User: The target is subunit 2 of the molybdopterin converting factor from Cutibacterium. Its site mixes nonpolar patches with charged side chains, so how can a nanobody cover the former without stranding the latter away from water?

Target sequence: MQIHTEITSSPLNLTAIRQWVGDPAAGAVVTFEGVVRDHDHGVGVTGITYSAHPSATDTLARVVAHFAECEGIRAIAVEHRVGQLIVGDVALALAVAGEHRREAFTCAMEIIDAVKAEVPIWKQQFLLEGGYEWGGLP

Starting nanobody: EVQLVESGGGLVQPGGSLRLSCTASGMTSGNNWLGWYRQAPGNQRELAATISSLGYIYYADSVKGRFTISRDKNTVYLQMNSLKPEDTAVYYCHLFIFRGGESAEEYWGQGTQVTVSS

Here is the predicted structure of the unmutated complex.
């Protein structure tokens, strides 16, 4: 199984991520984008800063490596953007190439959940009222 | 509230060893990283080593193979072997609490001086 992980301050290249997982034996490719929204809980949001703990790159690689044993998965690519993002920017991009759709979707969902829970990357949202909050709005 | 109590600094000769400890109290629940930053005079504070409540460990390249971090609940230990003059710095215990991307908190100890004389 081929695995690629990266944390970058540059815009994510979704086409490149999708192509990277390409495999002639893969009958299914699942992609996911985590996109900055224009609101949270009814409050307008103008931007988000994503920050990463210094260990985040190594942690991301180790978290995703746990999925190397998934049966029927050929390749996994996960990239997370950090720094200042605006509405519509992609913060997280994932692609999973599987032999069949069920394992590809299952693996993709589990990876997203694990990354959110275990990789120390967090957000700070800038509100229309001129304040900010650690993480997401409640 | 959250308190970090550090010990173990001092003066050693090059090639010597020291063991630092730090105990965190008053913590709330959440995944967390407990470890050590260091700051030499005139330099920026840098992460030397840290260990998560889930067992993930990180070392800076400058200390790999010489420093060993370990953890027992809310106490972290840094075994520093083969010390070099460039390891001379104030070592700060650092607690980072992470709640699944929703929030992060960090806390700092007062620092303990490590001096490696040449």
């Amino acid at each position: 199984m081929q695995i690629h992980t990266e944390i970058t301050s540059s815009p994510l290249n979704l086409t490149a991520i999708r192509q990277w997982v390409g495999d002639p034996a893969a009958g299914a490719v699942v992609t996911f984008e985590g996109v900055v929204r224009d609101h949270d809980h009814g409050v307008g949001v103008t931007g988000i800063t994503y920050s990463a703990h210094p260990s985040a790159t190594d942690t991301l690689a180790r978290v995703v490596a746990h999925f190397a044993e998934c049966e029927g998965i050929r390749a996994i690519a996960v990239e997370h953007r950090v720094g200042q993002l605006i509405v519509g920017d992609v913060a997280l991009a994932l692609a999973v190439a599987g032999e069949h759709r069920r394992e590809a979707f299952t693996c993709a969902m589990e990876i997203i959940d694990a990354v959110k829970a275990e990789v120390p990357i967090w957000k700070q949202q800038f509100l229309l009222e001129g304040g900010y909050e650690w993480g997401g709005l409640p | 509230e959250v308190q970090l109590v550090e010990s173990g600094g001092g003066l050693v000769q090059p090639g010597g060893s020291l063991r630092l400890s730090c105990t965190a109290s008053g913590m709330t629940s959440g995944n967390n990283w407990l470890g050590w930053y260091r700051q030499a005079p005139g330099n920026q504070r840098e992460l030397a080593a840290t260990i998560s409540s889930l067992g993930y460990i990180y070392y800076a390249d400058s200390v790999k193979g010489r420093f060993t971090i370990s953890r027992d609940k809310n106490t972290v230990y840094l075994q520093m072997n083969s010390l070099k003059p460039e390891d001379t710095a104030v070592y700060y215990c650092h607690l980072f609490i992470f709640r699944g991307g929703e929030s992060a908190e960090e806390y700092w100890g007062q620092g303990t001086q490590v001096t490696v004389s040449s």

Reply: Each change to the binder can be compared with the best design so far, the template. Structures and outcomes here are computed, not measured. Numbering is sequential along each chain, without an antibody scheme.

User: If the binder acquires alanine 104 to valine and glutamate 106 to tryptophan, which way does binding move?

Reply: Upward, the predictions say, and this mutant becomes the template. Valine, like alanine, rests against target Trp122 but offers more nonpolar surface. Position 106 has no steady contact before or after, while binder Ile57 gains a backbone hydrogen bond to target Arg62. Neither change can claim sole credit.

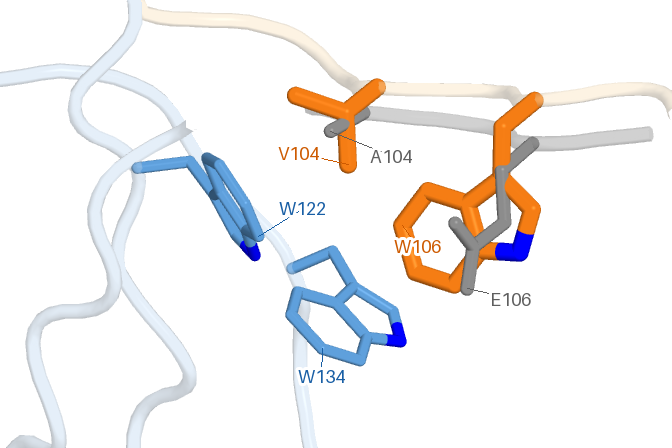
Alanine 104 to valine and glutamate 106 to tryptophan near target Trp122 and Trp134, with old side chains gray, new ones orange and target residues blue. Throughout, dashed lines are the polar contacts of just the one model drawn; a bond that most other predictions lack is treated as absent in the text.

User: Suppose tyrosine 56 to serine and glycine 100 to threonine are introduced. What happens?

Reply: Predicted binding weakens sharply, with no reliable pose. In CDR2, Tyr56 lies against target Thr59, Arg62 and Val63 and hydrogen-bonds to Glu118; serine is probably too short for that. Gly100 only grazes target Lys116 and Gly136, though its replacement may also matter.

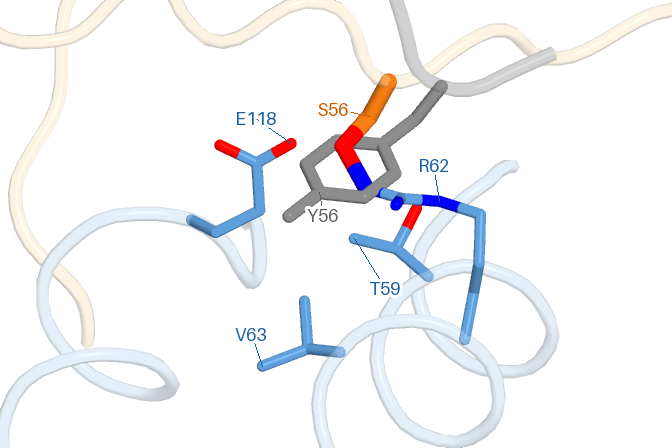
Tyrosine 56 to serine beside target Thr59, Arg62, Val63 and Glu118.

User: Does glycine 100 to histidine help or hurt?

Reply: It is predicted to hurt. Histidine settles against target Lys116 and binder Trp106 reaches target Trp122, but binder Trp33 loses target His53. CDR3 may need glycine's flexibility more than added contact.

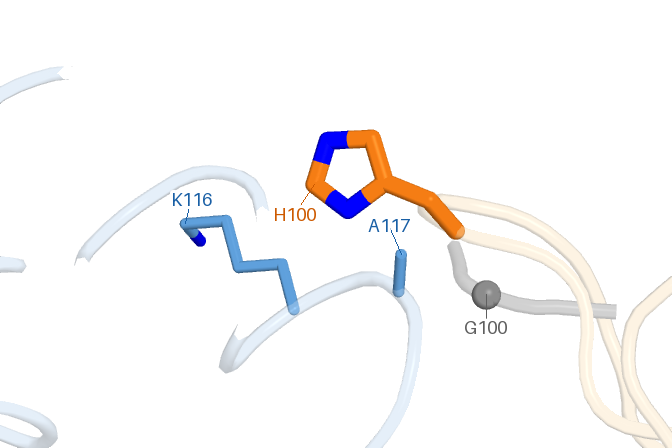
Glycine 100 to histidine near target Lys116 and Ala117.

User: Where does binding go with threonine 50 to glycine and tyrosine 56 to glycine?

Reply: Far downward, most likely; no dependable pose emerges. Thr50 only brushes target His53 and Ser55, so losing tyrosine's ring and hydrogen bond seems the likelier cause, though two glycines could also loosen CDR2.

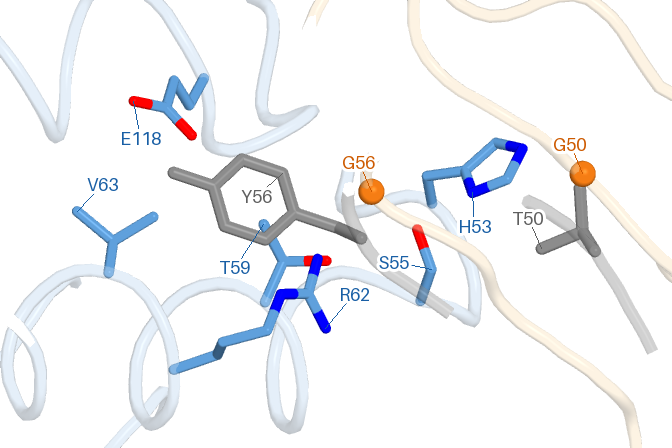
Threonine 50 to glycine and tyrosine 56 to glycine, with target His53, Ser55, Arg62 and Glu118.

User: Suppose leucine 54 to glycine comes alone?

Reply: Binding is expected to weaken greatly, and the pose becomes uncertain. Leu54 presses against target Glu118, the hydrogen-bond partner of binder Tyr56. It may shelter that bond or steady CDR2.

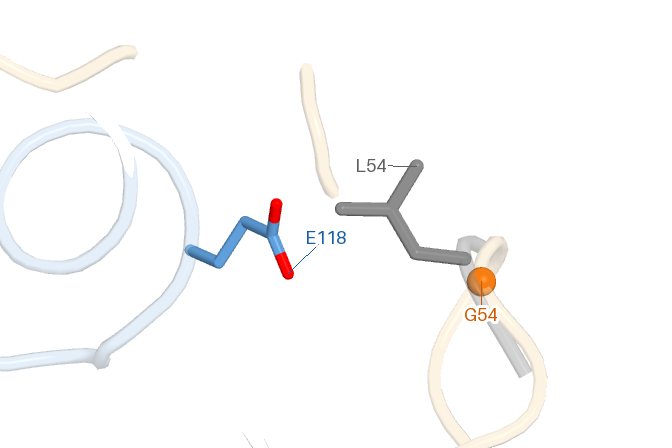
Leucine 54 to glycine next to target Glu118.

User: Do phenylalanine 98 to serine and glycine 101 to tyrosine help or hurt?

Reply: They hurt, by prediction. Serine gives up the ring's hold on target Ala117, Val119 and Pro120. Tyr101 trades glycine's backbone bond to target Gly136 for one to Lys123, touches Tyr50, Lys116 and Ile121, and hydrogen-bonds to His80. Those gains apparently cannot make up for uncovering the nonpolar patch.

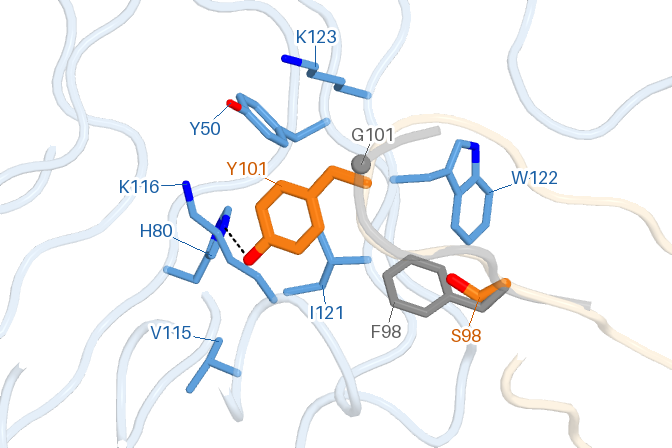
Phenylalanine 98 to serine and glycine 101 to tyrosine, with target Tyr50, His80, Lys116, Ile121 and Lys123.

User: With glutamate 102 to histidine and valine 104 to serine, which way does binding move?

Reply: Steeply downward in the model, with no trustworthy pose. Glu102 only skims target Trp134 and Gly136, but histidine removes a negative charge near Lys123. Serine puts a hydroxyl where valine meets target Trp122. Either could be responsible.

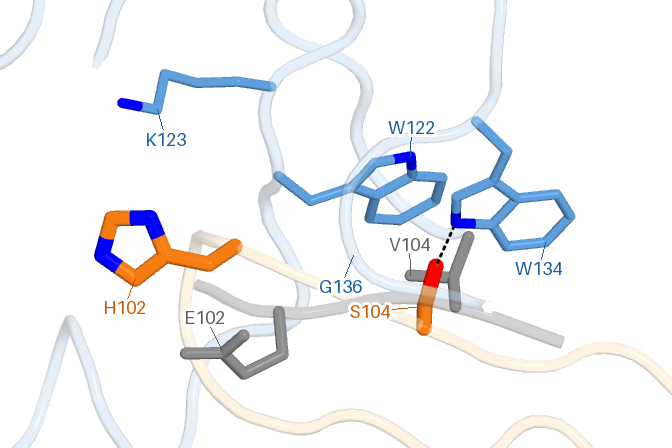
Glutamate 102 to histidine and valine 104 to serine near target Trp122, Lys123, Trp134 and Gly136.

User: Suppose the template takes phenylalanine 98 to aspartate and glycine 100 to glutamine?

Reply: Binding probably weakens. Aspartate hardly reaches target Val119, Pro120 and Ile121, and Gln100 finds no steady partner. A carboxylate plausibly suits this greasy stretch less than a ring does, though losing glycine may contribute.

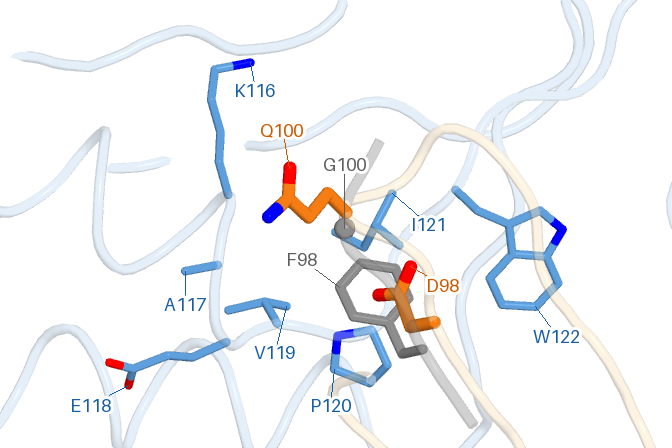
Phenylalanine 98 to aspartate and glycine 100 to glutamine along target Lys116 through Trp122.

User: Do isoleucine 57 to alanine and phenylalanine 96 to tyrosine help or hurt?

Reply: They are predicted to hurt badly, leaving the pose unresolved. Ile57 bonds to target Arg62 through its backbone, which alanine retains. Phe96 sits among target His53, Pro120 and Trp122, where an added hydroxyl might be crowded or unpaired, but this mutant cannot separate the changes.

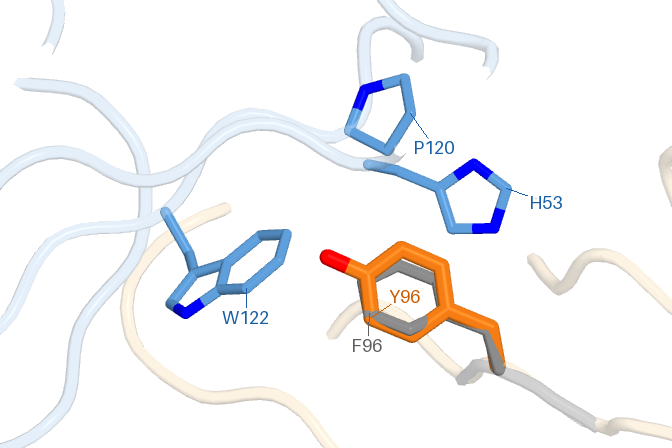
Phenylalanine 96 to tyrosine, laid onto the earlier pose, with target His53, Pro120 and Trp122.

User: Where do threonine 50 to lysine and glycine 100 to aspartate send binding?

Reply: Far downward, most likely, with no convincing pose. Two small residues that only graze the target become charged. Lysine may crowd target His53 and Ser55, while aspartate may restrict CDR3.

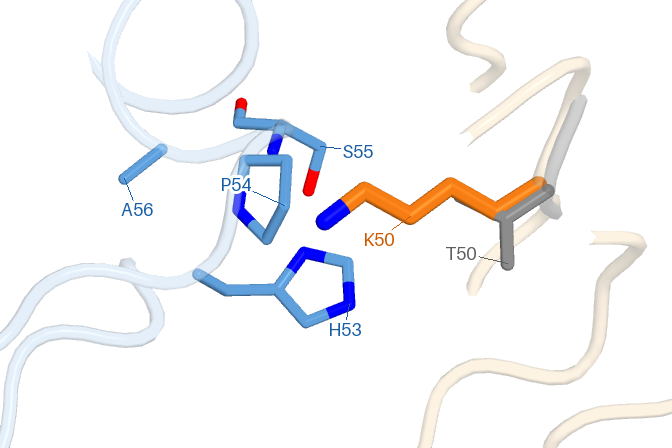
Threonine 50 to lysine, laid onto the earlier pose, beside target His53, Pro54 and Ser55.

User: Suppose tyrosine 56 to asparagine is introduced?

Reply: Computed binding weakens greatly. Asparagine makes only faint contact with target Thr59, Arg62 and Glu118, and the hydrogen bond is gone. Alongside serine and glycine, this lone change suggests the position needs tyrosine's reach and broad ring.

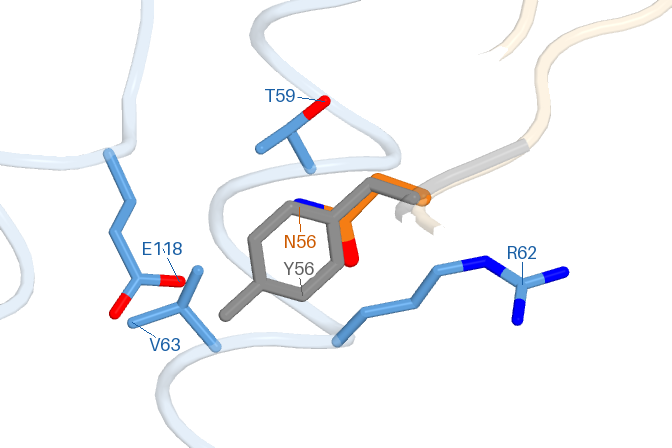
Tyrosine 56 to asparagine facing target Thr59, Arg62, Val63 and Glu118.

User: Do leucine 54 to asparagine and glycine 100 to serine help or hurt?

Reply: They hurt considerably, the predictions say. Ser100 gains a hydrogen bond to the backbone of target Lys116, but Asn54 scarcely meets Glu118, and binder Trp33 loses target His53. Leucine's nonpolar bulk is probably missed, and perhaps glycine's flexibility too.

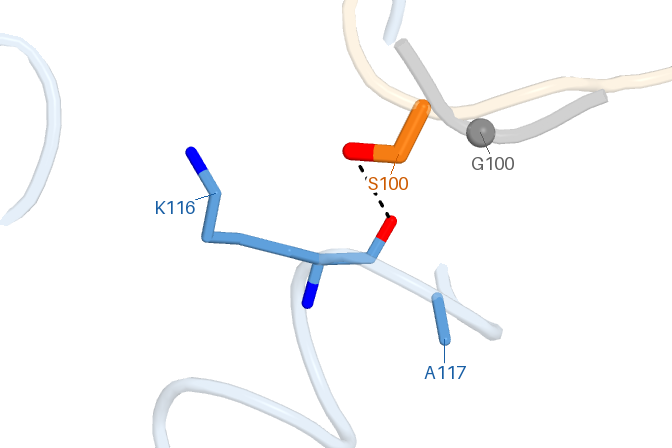
Glycine 100 to serine near target Lys116 and Ala117.

User: With isoleucine 57 to asparagine and glutamate 102 to aspartate, which way does binding move?

Reply: Upward, most likely, and both changes enter the template. The shorter Asp102 forms a salt bridge with target Lys123, while position 57 loses its backbone bond to Arg62. Binder His94 and Phe96 also pick up target Pro138. The charge pairing is a plausible cause, though not isolated.

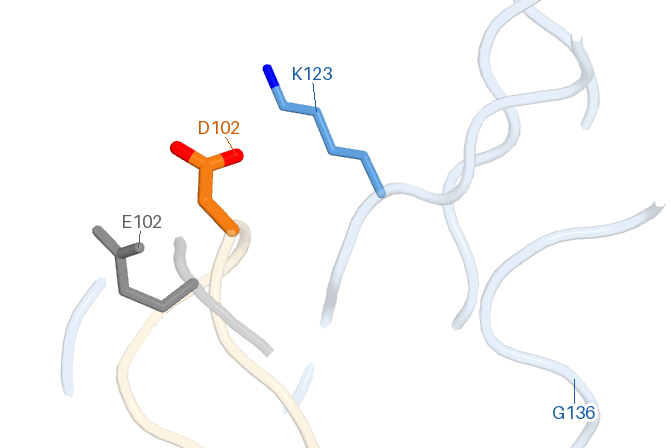
Glutamate 102 to aspartate near target Lys123 and Gly136.

User: Suppose histidine 94 to tryptophan is introduced?

Reply: Predicted binding improves, making this the template. Histidine's packing and hydrogen bond at target Pro138 give way to tryptophan lying against His53 and Leu137. Binder Trp33 shifts from target His53 to pack on Ser55 and Thr59. The larger ring probably fills this space better.

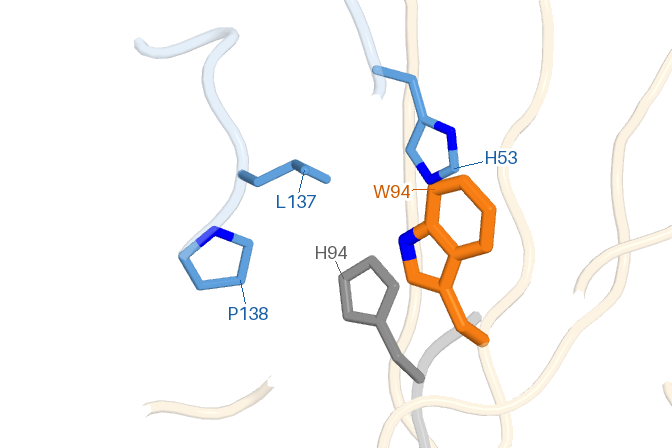
Histidine 94 to tryptophan among target His53, Leu137 and Pro138.

User: Do leucine 54 to arginine and glycine 101 to arginine help or hurt?

Reply: They are expected to hurt. Arg54 forms a salt bridge with target Glu118, and Arg101, unlike the barely engaged glycine, hydrogen-bonds to target His80 and the Lys123 backbone. However, binder Asn31 loses its bond to target Ala117, and binder Trp33 slips off target Thr59. Placing a positive charge against target Lys116 may also be costly.

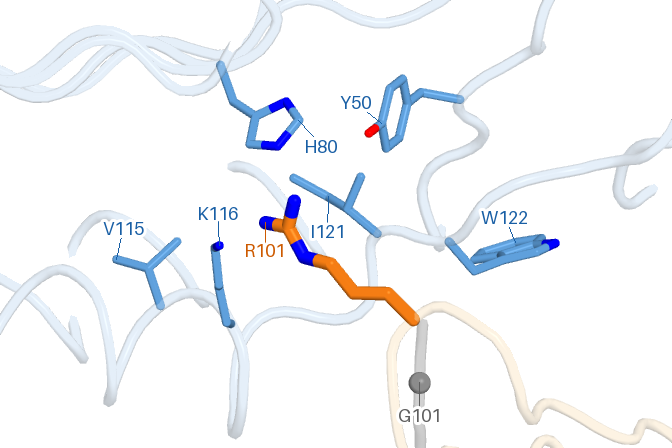
Glycine 101 to arginine, with the old binder laid onto the new pose, near target Tyr50, His80 and Lys116.

User: Which design comes out best?

Reply: The one carrying Asn57, Trp94, Asp102, Val104 and Trp106. It is predicted to bind far better than the start, with a confidently modelled interface.

Final sequence: EVQLVESGGGLVQPGGSLRLSCTASGMTSGNNWLGWYRQAPGNQRELAATISSLGYNYYADSVKGRFTISRDKNTVYLQMNSLKPEDTAVYYCWLFIFRGGDSVEWYWGQGTQVTVSS

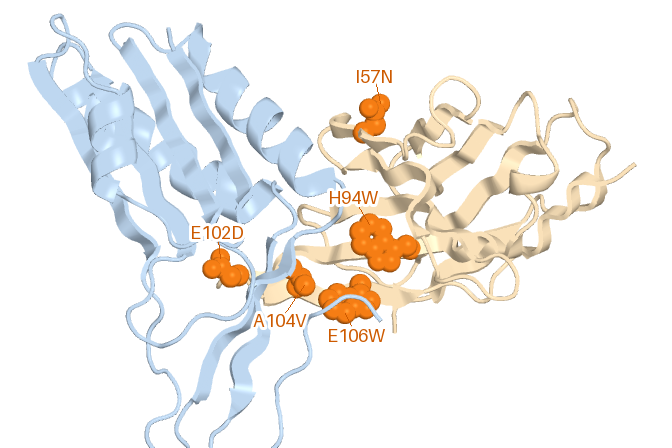
The final complex, with the target pale blue, the binder pale orange and changed side chains as orange spheres.

User: So what does this target want from a binder?

Reply: The predictions favor a nonpolar core with well-placed polar partners. In CDR2, that means Tyr56 against the target's Arg62 helix and Leu54 on target Glu118. In CDR3, it means Trp94 on target His53 and Leu137, Phe96 and Phe98 around target Pro120, and Val104 on target Trp122. Binder Trp33 also covers that proline, and binder Trp106 finally rests on target Trp134 and Leu137. Binder Asp102 suits the target's lysines, ending with a salt bridge to Lys116 and a backbone bond to Lys123.

The predictions disfavor shrinking positions 54 and 56 or replacing Gly100. Less certainly, since those changes come in pairs, they disfavor polar groups at 96, 98 and 104, and long side chains at 50 and 101. New hydrogen bonds and salt bridges offer little predicted reward when existing packing is given up.